# An antibody Fv against a PhnB-like domain

The binder covered a stretch of β-strands rich in aromatic side chains, a neighbouring proline-rich loop and the C-terminal end of the target sequence. The target was a PhnB-like domain-containing protein from a Zunongwangia species, and the sequence shown may be just one domain of that protein.

Target sequence: MVTVNAYLSFNGNSEEAFNFYKSVLGNEFSFIGRYKDMPSPDQPIPESEYNKIMHISLPIGQRTTLYGADMTEAFG

Starting Fv: VH: QVQLVQSGAEVKKPGASVKVSCKASGYVFIVGAMNWVRQAPGQGLEWIGWIRILYGYTKYNEKFKGRVTMTRDTSISTAYMELSRLRSDDTAVYYCATTEYPYSRAPLYWGQGTLVTVSS VL: DIQMTQSPSSLSASVGDRVTITCKASQNVKKYLAWFQQKPGKAPKALIYSGTSLQSGVPSRFSGSGSGTDFTLTISSLQPEDFATYYCQQNYVSPYTFGQGTKLEIK

Backbone model:
């Protein structure tokens, strides 16, 4: 059996998009975290990107999770 | 069950290159980061670097900069570490170890190790 | 680079003993400290991450404490299978350096 877990990339609006997905699908996020939540001195994030989503996950089935993140120019 | 299975032992001459593979299963590979760590015979552990699987971002220990390249192939859930211009003091067991991103950046699950022997 | 100094470098203890191993970082690493166990010929096994969090499947006799620069791994009641070398690692600033190791032997 094949399972598919999509990872969606955004330019800053992933939280808005995932809130919409949650409202339609009715599940809760299993994780939501921002770049400021796991700081790394050797990979600094500009303050303007601190609140961008580093990783978000929304279970959408028994074995399927929808993942997302906001891209940051600091990571290229 | 998270499982990391590495490629087999290698014997190389000085100046050659080696590419070690690490096949992952039991978790969603693309959300993780893969660390590479080595251990010379009778010595402690030395961090080489990591690769963030999603976008291929890398961070290398400066000691190896210019000689190490980390890559991945998401279609087969496999990470690679290539070390070039080998020297005898590169003889070590090389481990891959994955984090449980985003919960931790610690290398929580380890492969079995790959012995690389560099001898003239 | 951040230096990680473990104490002691080796120790002997009896089954049932409470064992304490310390790890000192040369700079503040916040909570970004992990502990590993390694038996001869085997890969390291994660015990503790983020200073105090117990890895899944690790017996509750293992615990971690500390933050900043001073960290401690405690085994509350030593078991025969706990003979190994123990390493700390900081993962705050690259290179993610390991301590030199602490070899734990049975008396």
């Amino acid at each position: 059996m094949v399972t598919v877990n999509a990872y969606l990339s955004f330019n800053g609006n992933s939280e808005e998009a995932f809130n919409f997905y949650k409202s339609v699908l009715g599940n809760e996020f299993s994780f939501i975290g921002r770049y400021k939540d796991m700081p790394s001195p050797d990979q600094p994030i500009p303050e303007s990107e601190y609140n961008k989503i580093m990783h978000i996950s929304l279970p959408i089935g028994q074995r399927t999770t929808l993942y997302g993140a906001d891209m940051t120019e600091a990571f290229g | 069950q998270v499982q990391l299975v590495q490629s087999g032992a290698e014997v190389k001459k000085p100046g050659a290159s080696v590419k070690v593979s690490c096949k992952a299963s039991g978790y969603v590979f693309i959300v993780g980061a893969m660390n590479w760590v080595r251990q010379a015979p009778g010595q402690g552990l030395e961090w080489i670097g990591w690769i963030r699987i999603l976008y291929g971002y890398t961070k290398y220990n400066e000691k190896f900069k210019g000689r190490v390249t980390m890559t991945r192939d998401t279609s087969i859930s496999t990470a690679y570490m290539e070390l070039s211009r080998l020297r005898s003091d590169d003889t070590a067991v090389y481990y891959c170890a994955t984090t449980e991103y985003p919960y931790s950046r610690a290398p929580l699950y380890w492969g079995q190790g790959t012995l690389v022997t560099v001898s003239s | 680079d951040i230096q990680m100094t473990q104490s002691p470098s080796s120790l002997s203890a009896s089954v049932g003993d409470r064992v304490t191993i310390t790890c000192k970082a040369s700079q503040n690493v916040k909570k970004y400290l992990a502990w590993f166990q390694q038996k001869p010929g085997k890969a390291p096994k994660a015990l503790i991450y983020s200073g105090t969090s117990l890895q899944s499947g690790v017996p509750s006799r293992f615990s971690g404490s500390g933050s900043g620069t001073d960290f401690t791994l405690t085994i509350s009641s030593l078991q025969p299978e706990d003979f190994a070398t123990y390493y700390c690692q900081q993962n705050y600033v690259s290179p993610y350096t390991f301590g030199q190791g602490t070899k734990l032997e049975i008396k």

All structures were computed, and each effect came from comparing predicted interfaces, with nothing measured. HC and LC mark the binder's heavy and light chains, each numbered sequentially as shown. Every variant was made from the current lead, initially the starting Fv, and its changes were kept only if it improved on that lead.

## The proline-rich loop and nearby edges

For HC R105V with LC V93H, predicted binding was much lower. HC Arg105 in CDR-H3 had hydrogen-bonded to the backbone of target Pro39, and LC Val93 in CDR-L3 had rested against target Pro41. The variant could not be placed reliably. Losing the hydrogen bond may have loosened the hold on this loop, though either change could have contributed.

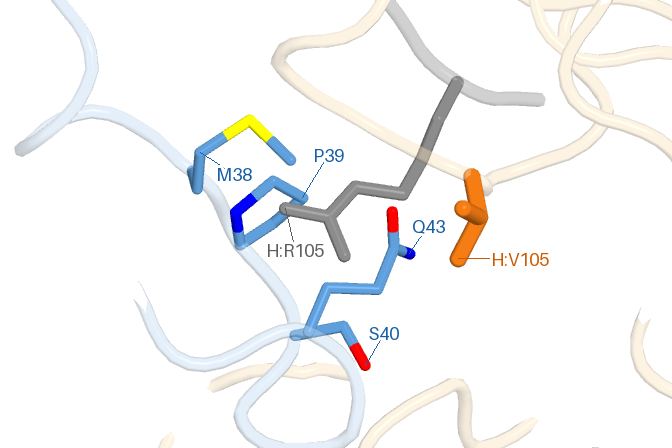
HC R105V beside target Met38, Pro39, Ser40 and Gln43, with the old side chain gray, the new one orange and target residues blue. Dashes in these pictures mark polar contacts in a single prediction; the discussion ignores those that don't recur across predictions.

Our read on HC S104G with LC Y32Q was a probable loss in predicted affinity. HC Ser104 had only grazed target Met38, and LC Tyr32 had brushed target Met38 and Pro39. Such light contacts did not explain the loss, and no dependable pose emerged. Glycine may have made CDR-H3 too flexible.

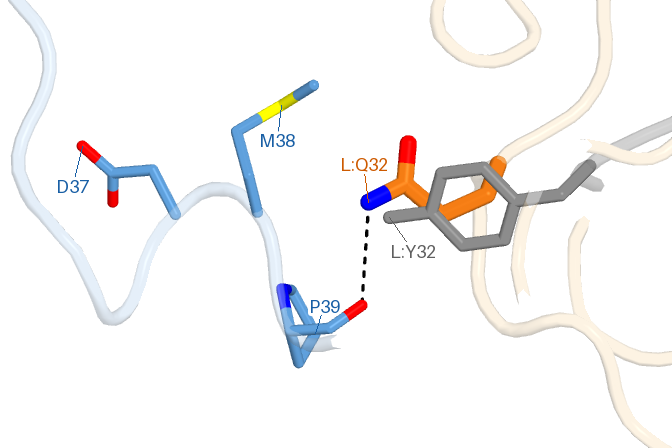
LC Y32Q near target Asp37, Met38 and Pro39.

The call for HC V28T/R105E was that modelled binding went sharply down. HC Val28 in CDR-H1 had lain against target Asn5 and Tyr67, but the variant had no trustworthy pose to compare. A glutamate side chain cannot donate the hydrogen bond that HC Arg105 gave target Pro39, a plausible reason for the drop.

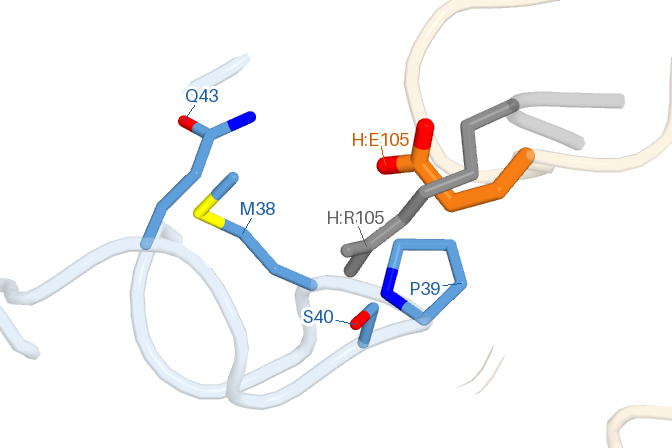
HC R105E near target Met38, Pro39, Ser40 and Gln43.

When the binder carried HC Y57W/Y103V, its predicted affinity held about steady. HC Trp57 in CDR-H2 kept the tyrosine's contact with target Phe75 and added a hydrogen bond to that residue's backbone. HC Val103 lost the tyrosine's contact with target Phe31, and HC Lys59 stopped packing against target Asp42. Gains and losses may have cancelled.

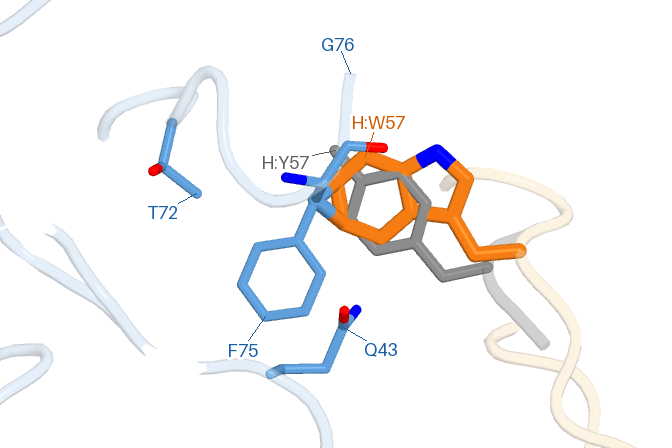
HC Y57W with target Gln43, Thr72, Phe75 and Gly76.

With LC Y92W/V93A, computed affinity increased, and this variant became the current lead. LC Tyr92 had contacted target Pro41, whereas tryptophan spanned both Pro39 and Pro41. LC Ala93 only skimmed target Pro41 and Asp42, giving up the valine's closer fit against Pro41. Proline rings stack well on aromatic faces, so the broader indole may have supplied the gain, although the changes were not tested separately.

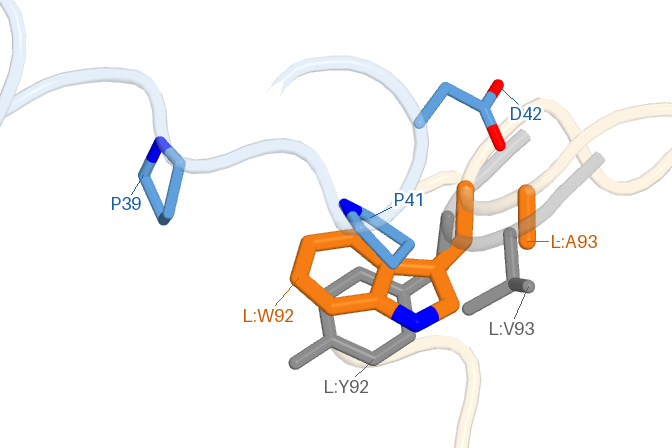
LC Y92W/V93A with target Pro39, Pro41 and Asp42.

## The strand face and adjoining loop

For HC V28Q/L54F, predicted binding was essentially unchanged. HC Gln28 kept the valine's contacts with target Asn5 and Tyr67 and added a hydrogen bond to Asn5. HC Phe54 in CDR-H2 lay against target Tyr7, as leucine had. The new bond may only have repaid the cost of stripping water from the amide.

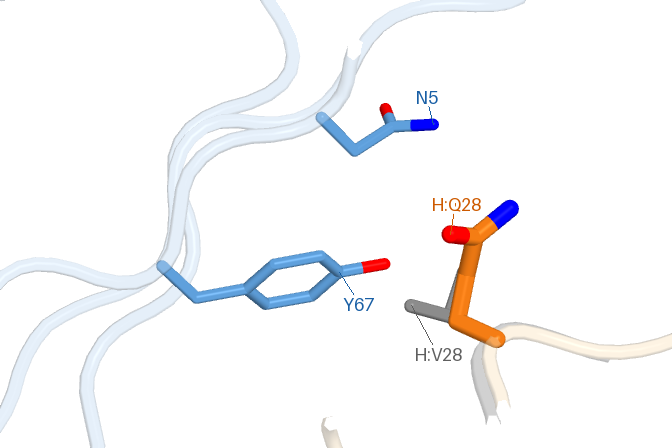
HC V28Q with target Asn5 and Tyr67.

We read HC P102L with LC Y32E as a likely loss in modelled affinity. HC Pro102 had fitted against target Phe31 and His55, while leucine reached Met54 instead. LC Glu32 lost the tyrosine's faint contact with target Met38 and Pro39, and HC Val28 came away from target Asn5. The new leucine contact apparently did not make up for these losses.

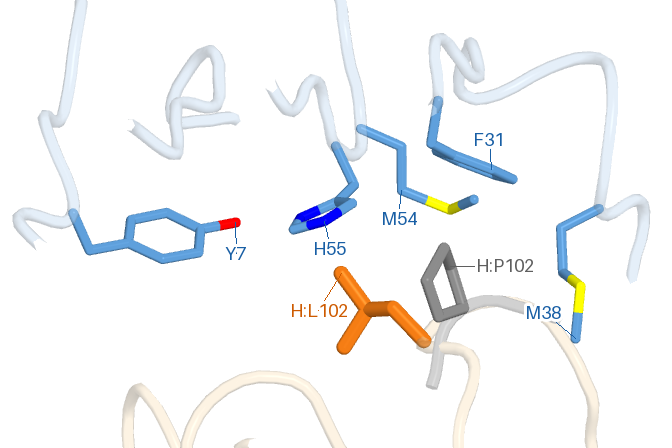
HC P102L among target Tyr7, Phe31, Met38, Met54 and His55.

The prediction for LC W92Q/Y96N put binding far down. LC Trp92 had covered target Pro39 and Pro41, and LC Tyr96 had just reached target Asp42. With smaller polar side chains at both positions, no reliable pose remained, suggesting that CDR-L3 depended on aromatic bulk for its fit or its shape.

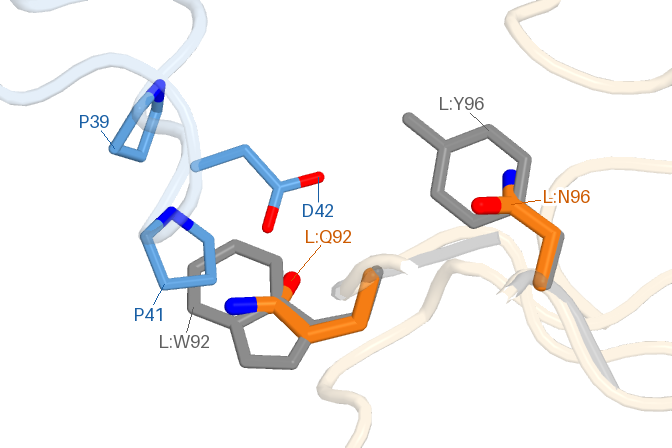
LC W92Q/Y96N, laid onto the earlier design's pose, with target Pro39, Pro41 and Asp42.

When the binder bore HC L54R/Y103F, its expected affinity fell. HC Arg54 stayed against target Tyr7 and added a hydrogen bond to Ser9. HC Phe103 kept target Phe31 and also reached Gly33, Asp37, Met38 and Met54, while HC Pro102 lost target Phe31. The broader contacts did not explain the fall; a charge beside the aromatic strand face may have been costly.

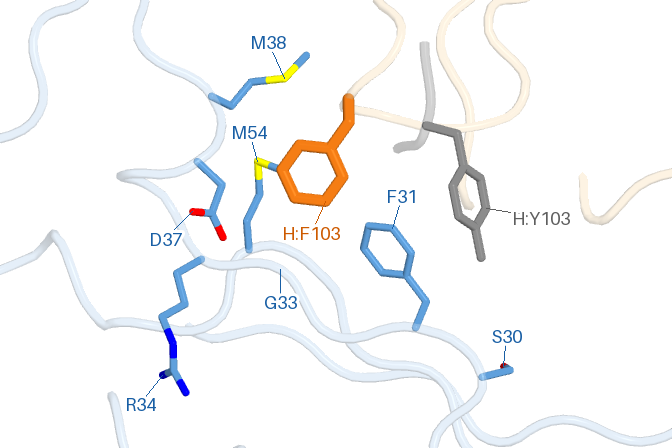
HC Y103F with target Phe31, Gly33, Asp37, Met38 and Met54.

In the case of HC V28T/Y103V, computed affinity roughly stayed put. HC Thr28, similar in shape to valine, retained target Asn5 and Tyr67 and hydrogen-bonded to the latter. HC Val103 again gave up target Phe31. The tolerance of threonine here pointed to R105E as the likelier cause of the earlier HC V28T/R105E result.

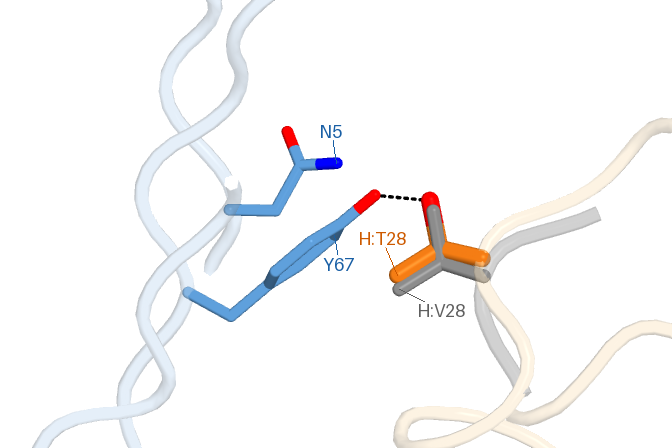
HC V28T with target Asn5 and Tyr67.

For HC R105D with LC Y96F, modelled binding was far lower. No pose could be trusted. Aspartate could not replace the hydrogen bond from HC Arg105 to target Pro39, and its charge may have suited the acidic loop poorly. LC Tyr96 had only brushed target Asp42, but a cost from removing its hydroxyl could not be excluded.

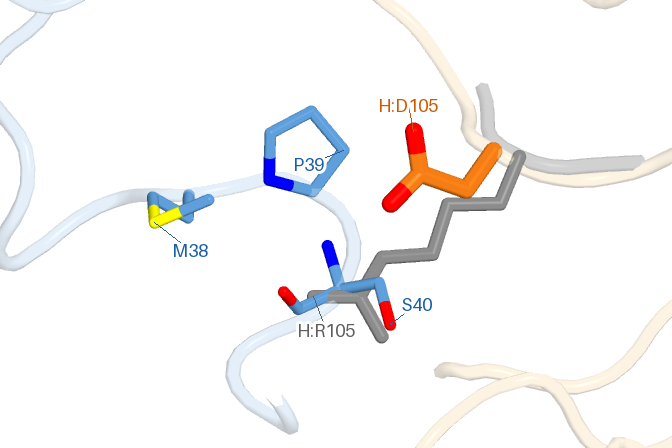
HC R105D near target Met38, Pro39 and Ser40.

## CDR-H2 and the CDR3 loops

Our reading of HC R52G/Y101R was a probable loss in predicted affinity. Neither arginine nor glycine at HC position 52 held a consistent contact. HC Tyr101 had leaned on target His55, but its replacement found no lasting partner. HC Tyr103 gained target Asp37 while HC Val28 lost target Asn5, suggesting a shift across the interface.

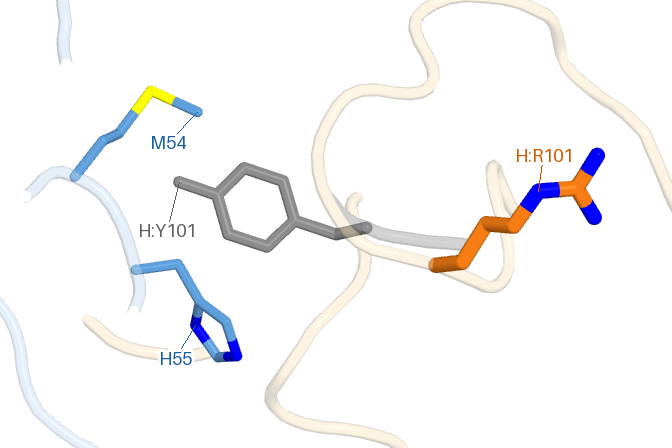
HC Y101R with target Met54 and His55.

The call on HC Y55I/Y101D was that computed binding went down. HC Ile55 traded the tyrosine's hydrogen bond to target Ser9 for a nonpolar contact with Phe75. HC Asp101 lost hold of target His55, and HC Pro102 left target Phe31. Either missing tyrosine could have accounted for the decline.

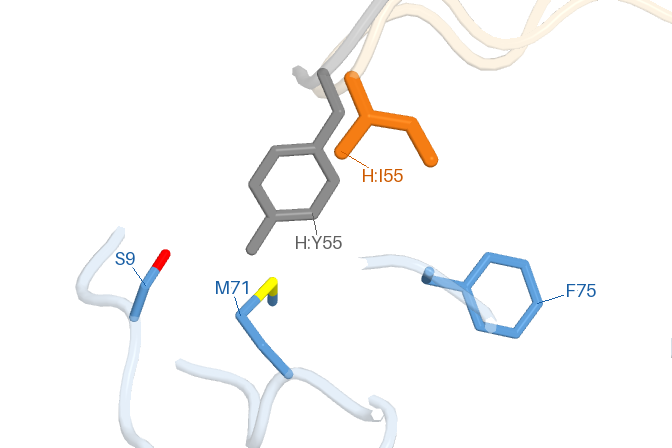
HC Y55I with target Ser9, Met71 and Phe75.

When the binder carried HC Y55S/R105I, its predicted affinity fell steeply. The original side chains had hydrogen-bonded to target Ser9 and the Pro39 backbone, respectively, and the variant had no credible placement. Serine may have been too short to reach, and isoleucine has no side-chain donor.

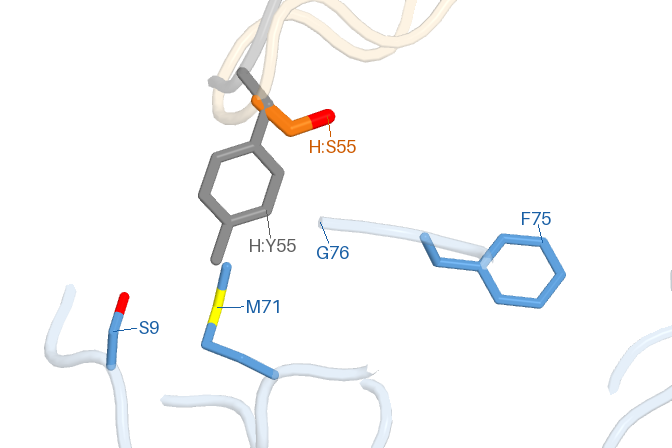
HC Y55S near target Ser9, Met71, Phe75 and Gly76.

With HC Y101S and LC W92F, modelled affinity decreased greatly. HC Ser101 lost target His55, and LC Phe92 kept target Pro41 but not Pro39. HC Pro102 also left target Phe31. HC Tyr57 gained packing and a backbone hydrogen bond at target Gly76, and HC Tyr103 reached target His55, but these apparently could not offset the lost aromatic surface.

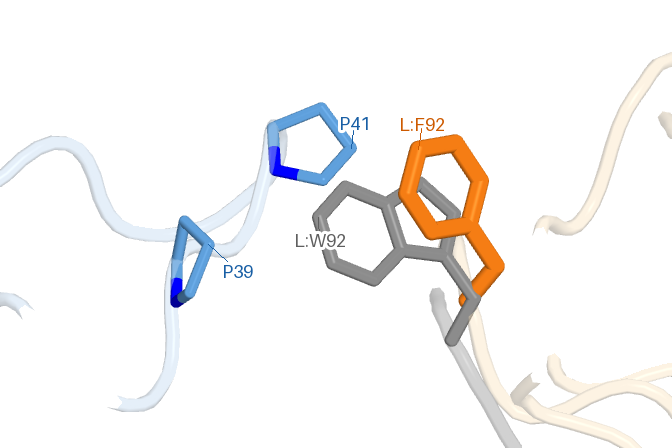
LC W92F with target Pro39 and Pro41.

For HC L54K with LC Y96R, expected binding was much lower. HC Lys54 still lay against target Tyr7, and LC Arg96 turned a glancing contact with target Asp42 into a salt bridge, while HC Pro102 lost target Phe31. The contacts alone did not explain so large a drop. Partly burying the new charges may have cost more than the bridge returned.

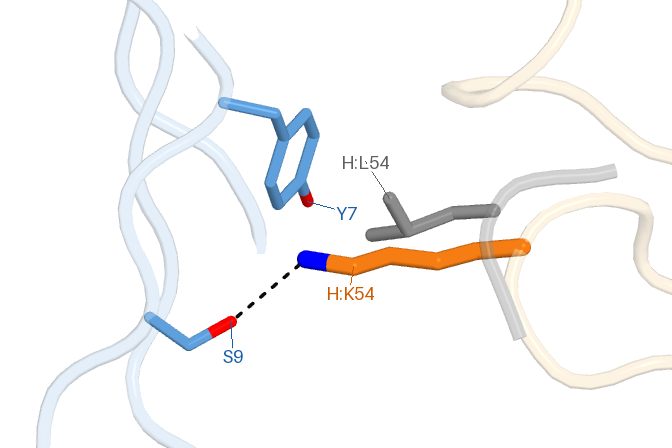
HC L54K with target Tyr7 and Ser9.

We read HC L54T/Y101I as a likely loss in computed affinity. HC Thr54 kept target Tyr7, but HC Ile101 did not hold target His55, suggesting that hydrophobicity alone could not replace the ring. Elsewhere, HC Arg52 gained target Phe75, HC Tyr57 gained target Gly76, and HC Arg105 hydrogen-bonded to the target's Met38 backbone. Against that, HC Val28 lost target Asn5, HC Pro102 lost target Phe31, and LC Ser94 lost a hydrogen bond to target Asp42.

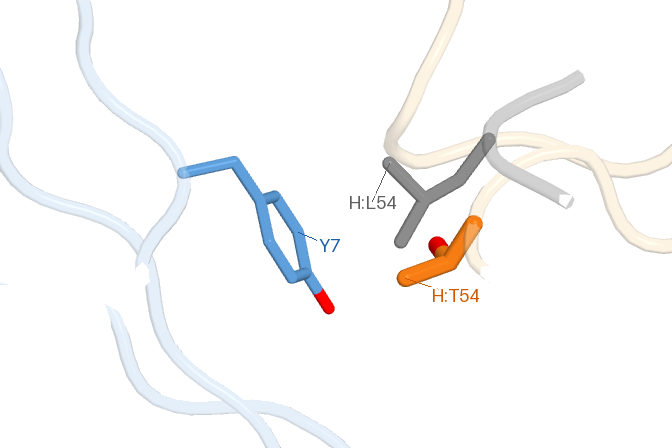
HC L54T with target Tyr7.

The call for HC Y57K/P102Y was that predicted binding went up, and both changes were kept. HC Tyr57 had contacted target Gln43 in the current lead, whereas lysine lay against Gly76. HC Tyr102 gave up the proline's contact with target Phe31 but kept His55, packed against Met54 and hydrogen-bonded to the Met54 backbone. HC Tyr103 gained target Met54 and His55, HC Leu54 gained target Phe75, and HC Tyr101 left target His55. Combining a ring with a hydrogen bond may explain why tyrosine fared better than leucine at HC position 102, though the lysine's share was not isolated.

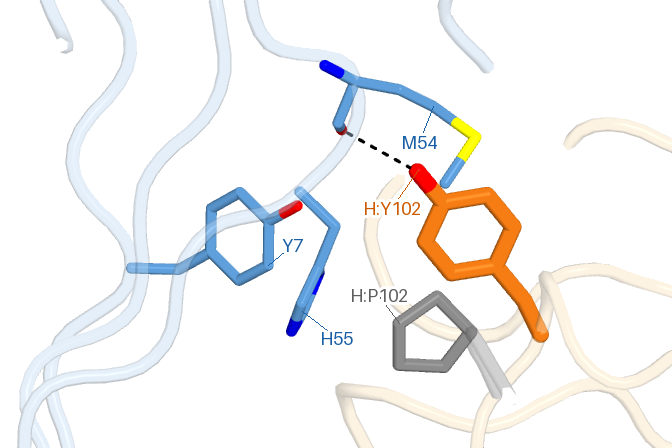
HC P102Y with target Tyr7, Met54 and His55, the old binder laid onto the new pose.

## The whole interface

The best design combined LC Y92W/V93A with HC Y57K/P102Y. It was predicted to bind far better than the starting Fv, and its interface was modelled with moderate confidence.

Final Fv: VH: QVQLVQSGAEVKKPGASVKVSCKASGYVFIVGAMNWVRQAPGQGLEWIGWIRILYGKTKYNEKFKGRVTMTRDTSISTAYMELSRLRSDDTAVYYCATTEYYYSRAPLYWGQGTLVTVSS VL: DIQMTQSPSSLSASVGDRVTITCKASQNVKKYLAWFQQKPGKAPKALIYSGTSLQSGVPSRFSGSGSGTDFTLTISSLQPEDFATYYCQQNWASPYTFGQGTKLEIK

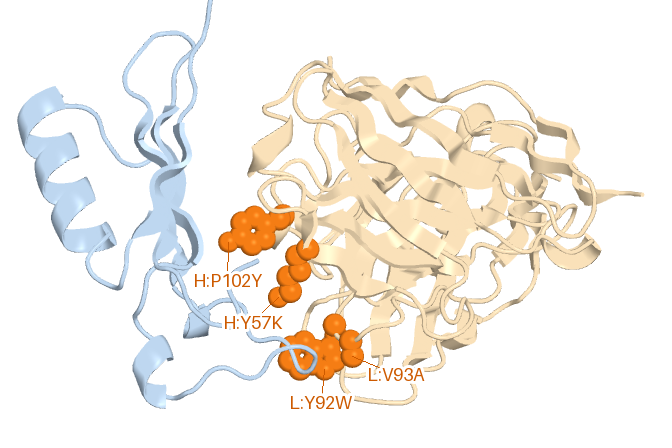
The final complex, with the target pale blue, the binder pale orange and side chains that differ from the start as orange spheres.

On the proline-rich loop, the predictions favored HC Arg105 donating hydrogen bonds to the backbone of target Met38 and Pro39, and a broad aromatic, LC Trp92, across target Pro39 and Pro41. LC Ser94 and HC Lys59 met target Asp42, though neither was varied.

On the strands, they favored aromatic and nonpolar side chains. HC Tyr102 and Tyr103 covered target Met54 and His55, HC Val31 and Leu54 met target Tyr7, and HC Tyr55 hydrogen-bonded to target Ser9. HC Arg52 and Lys57 lay along the target's C-terminal end. HC position 28 accepted glutamine or threonine, and HC position 103 accepted valine before Tyr102 was present.

Because changes came in pairs, the cautions rest on recurring patterns. The predictions most disfavored variants that replaced HC Arg105, LC Trp92 or LC Tyr96. They also went against replacing HC Tyr55, HC Tyr101 or LC Tyr32, and against charged or polar residues at HC position 54. Overall, they favored preserving these aromatics, even those with little direct contact, over trading them for an extra charge or polar group.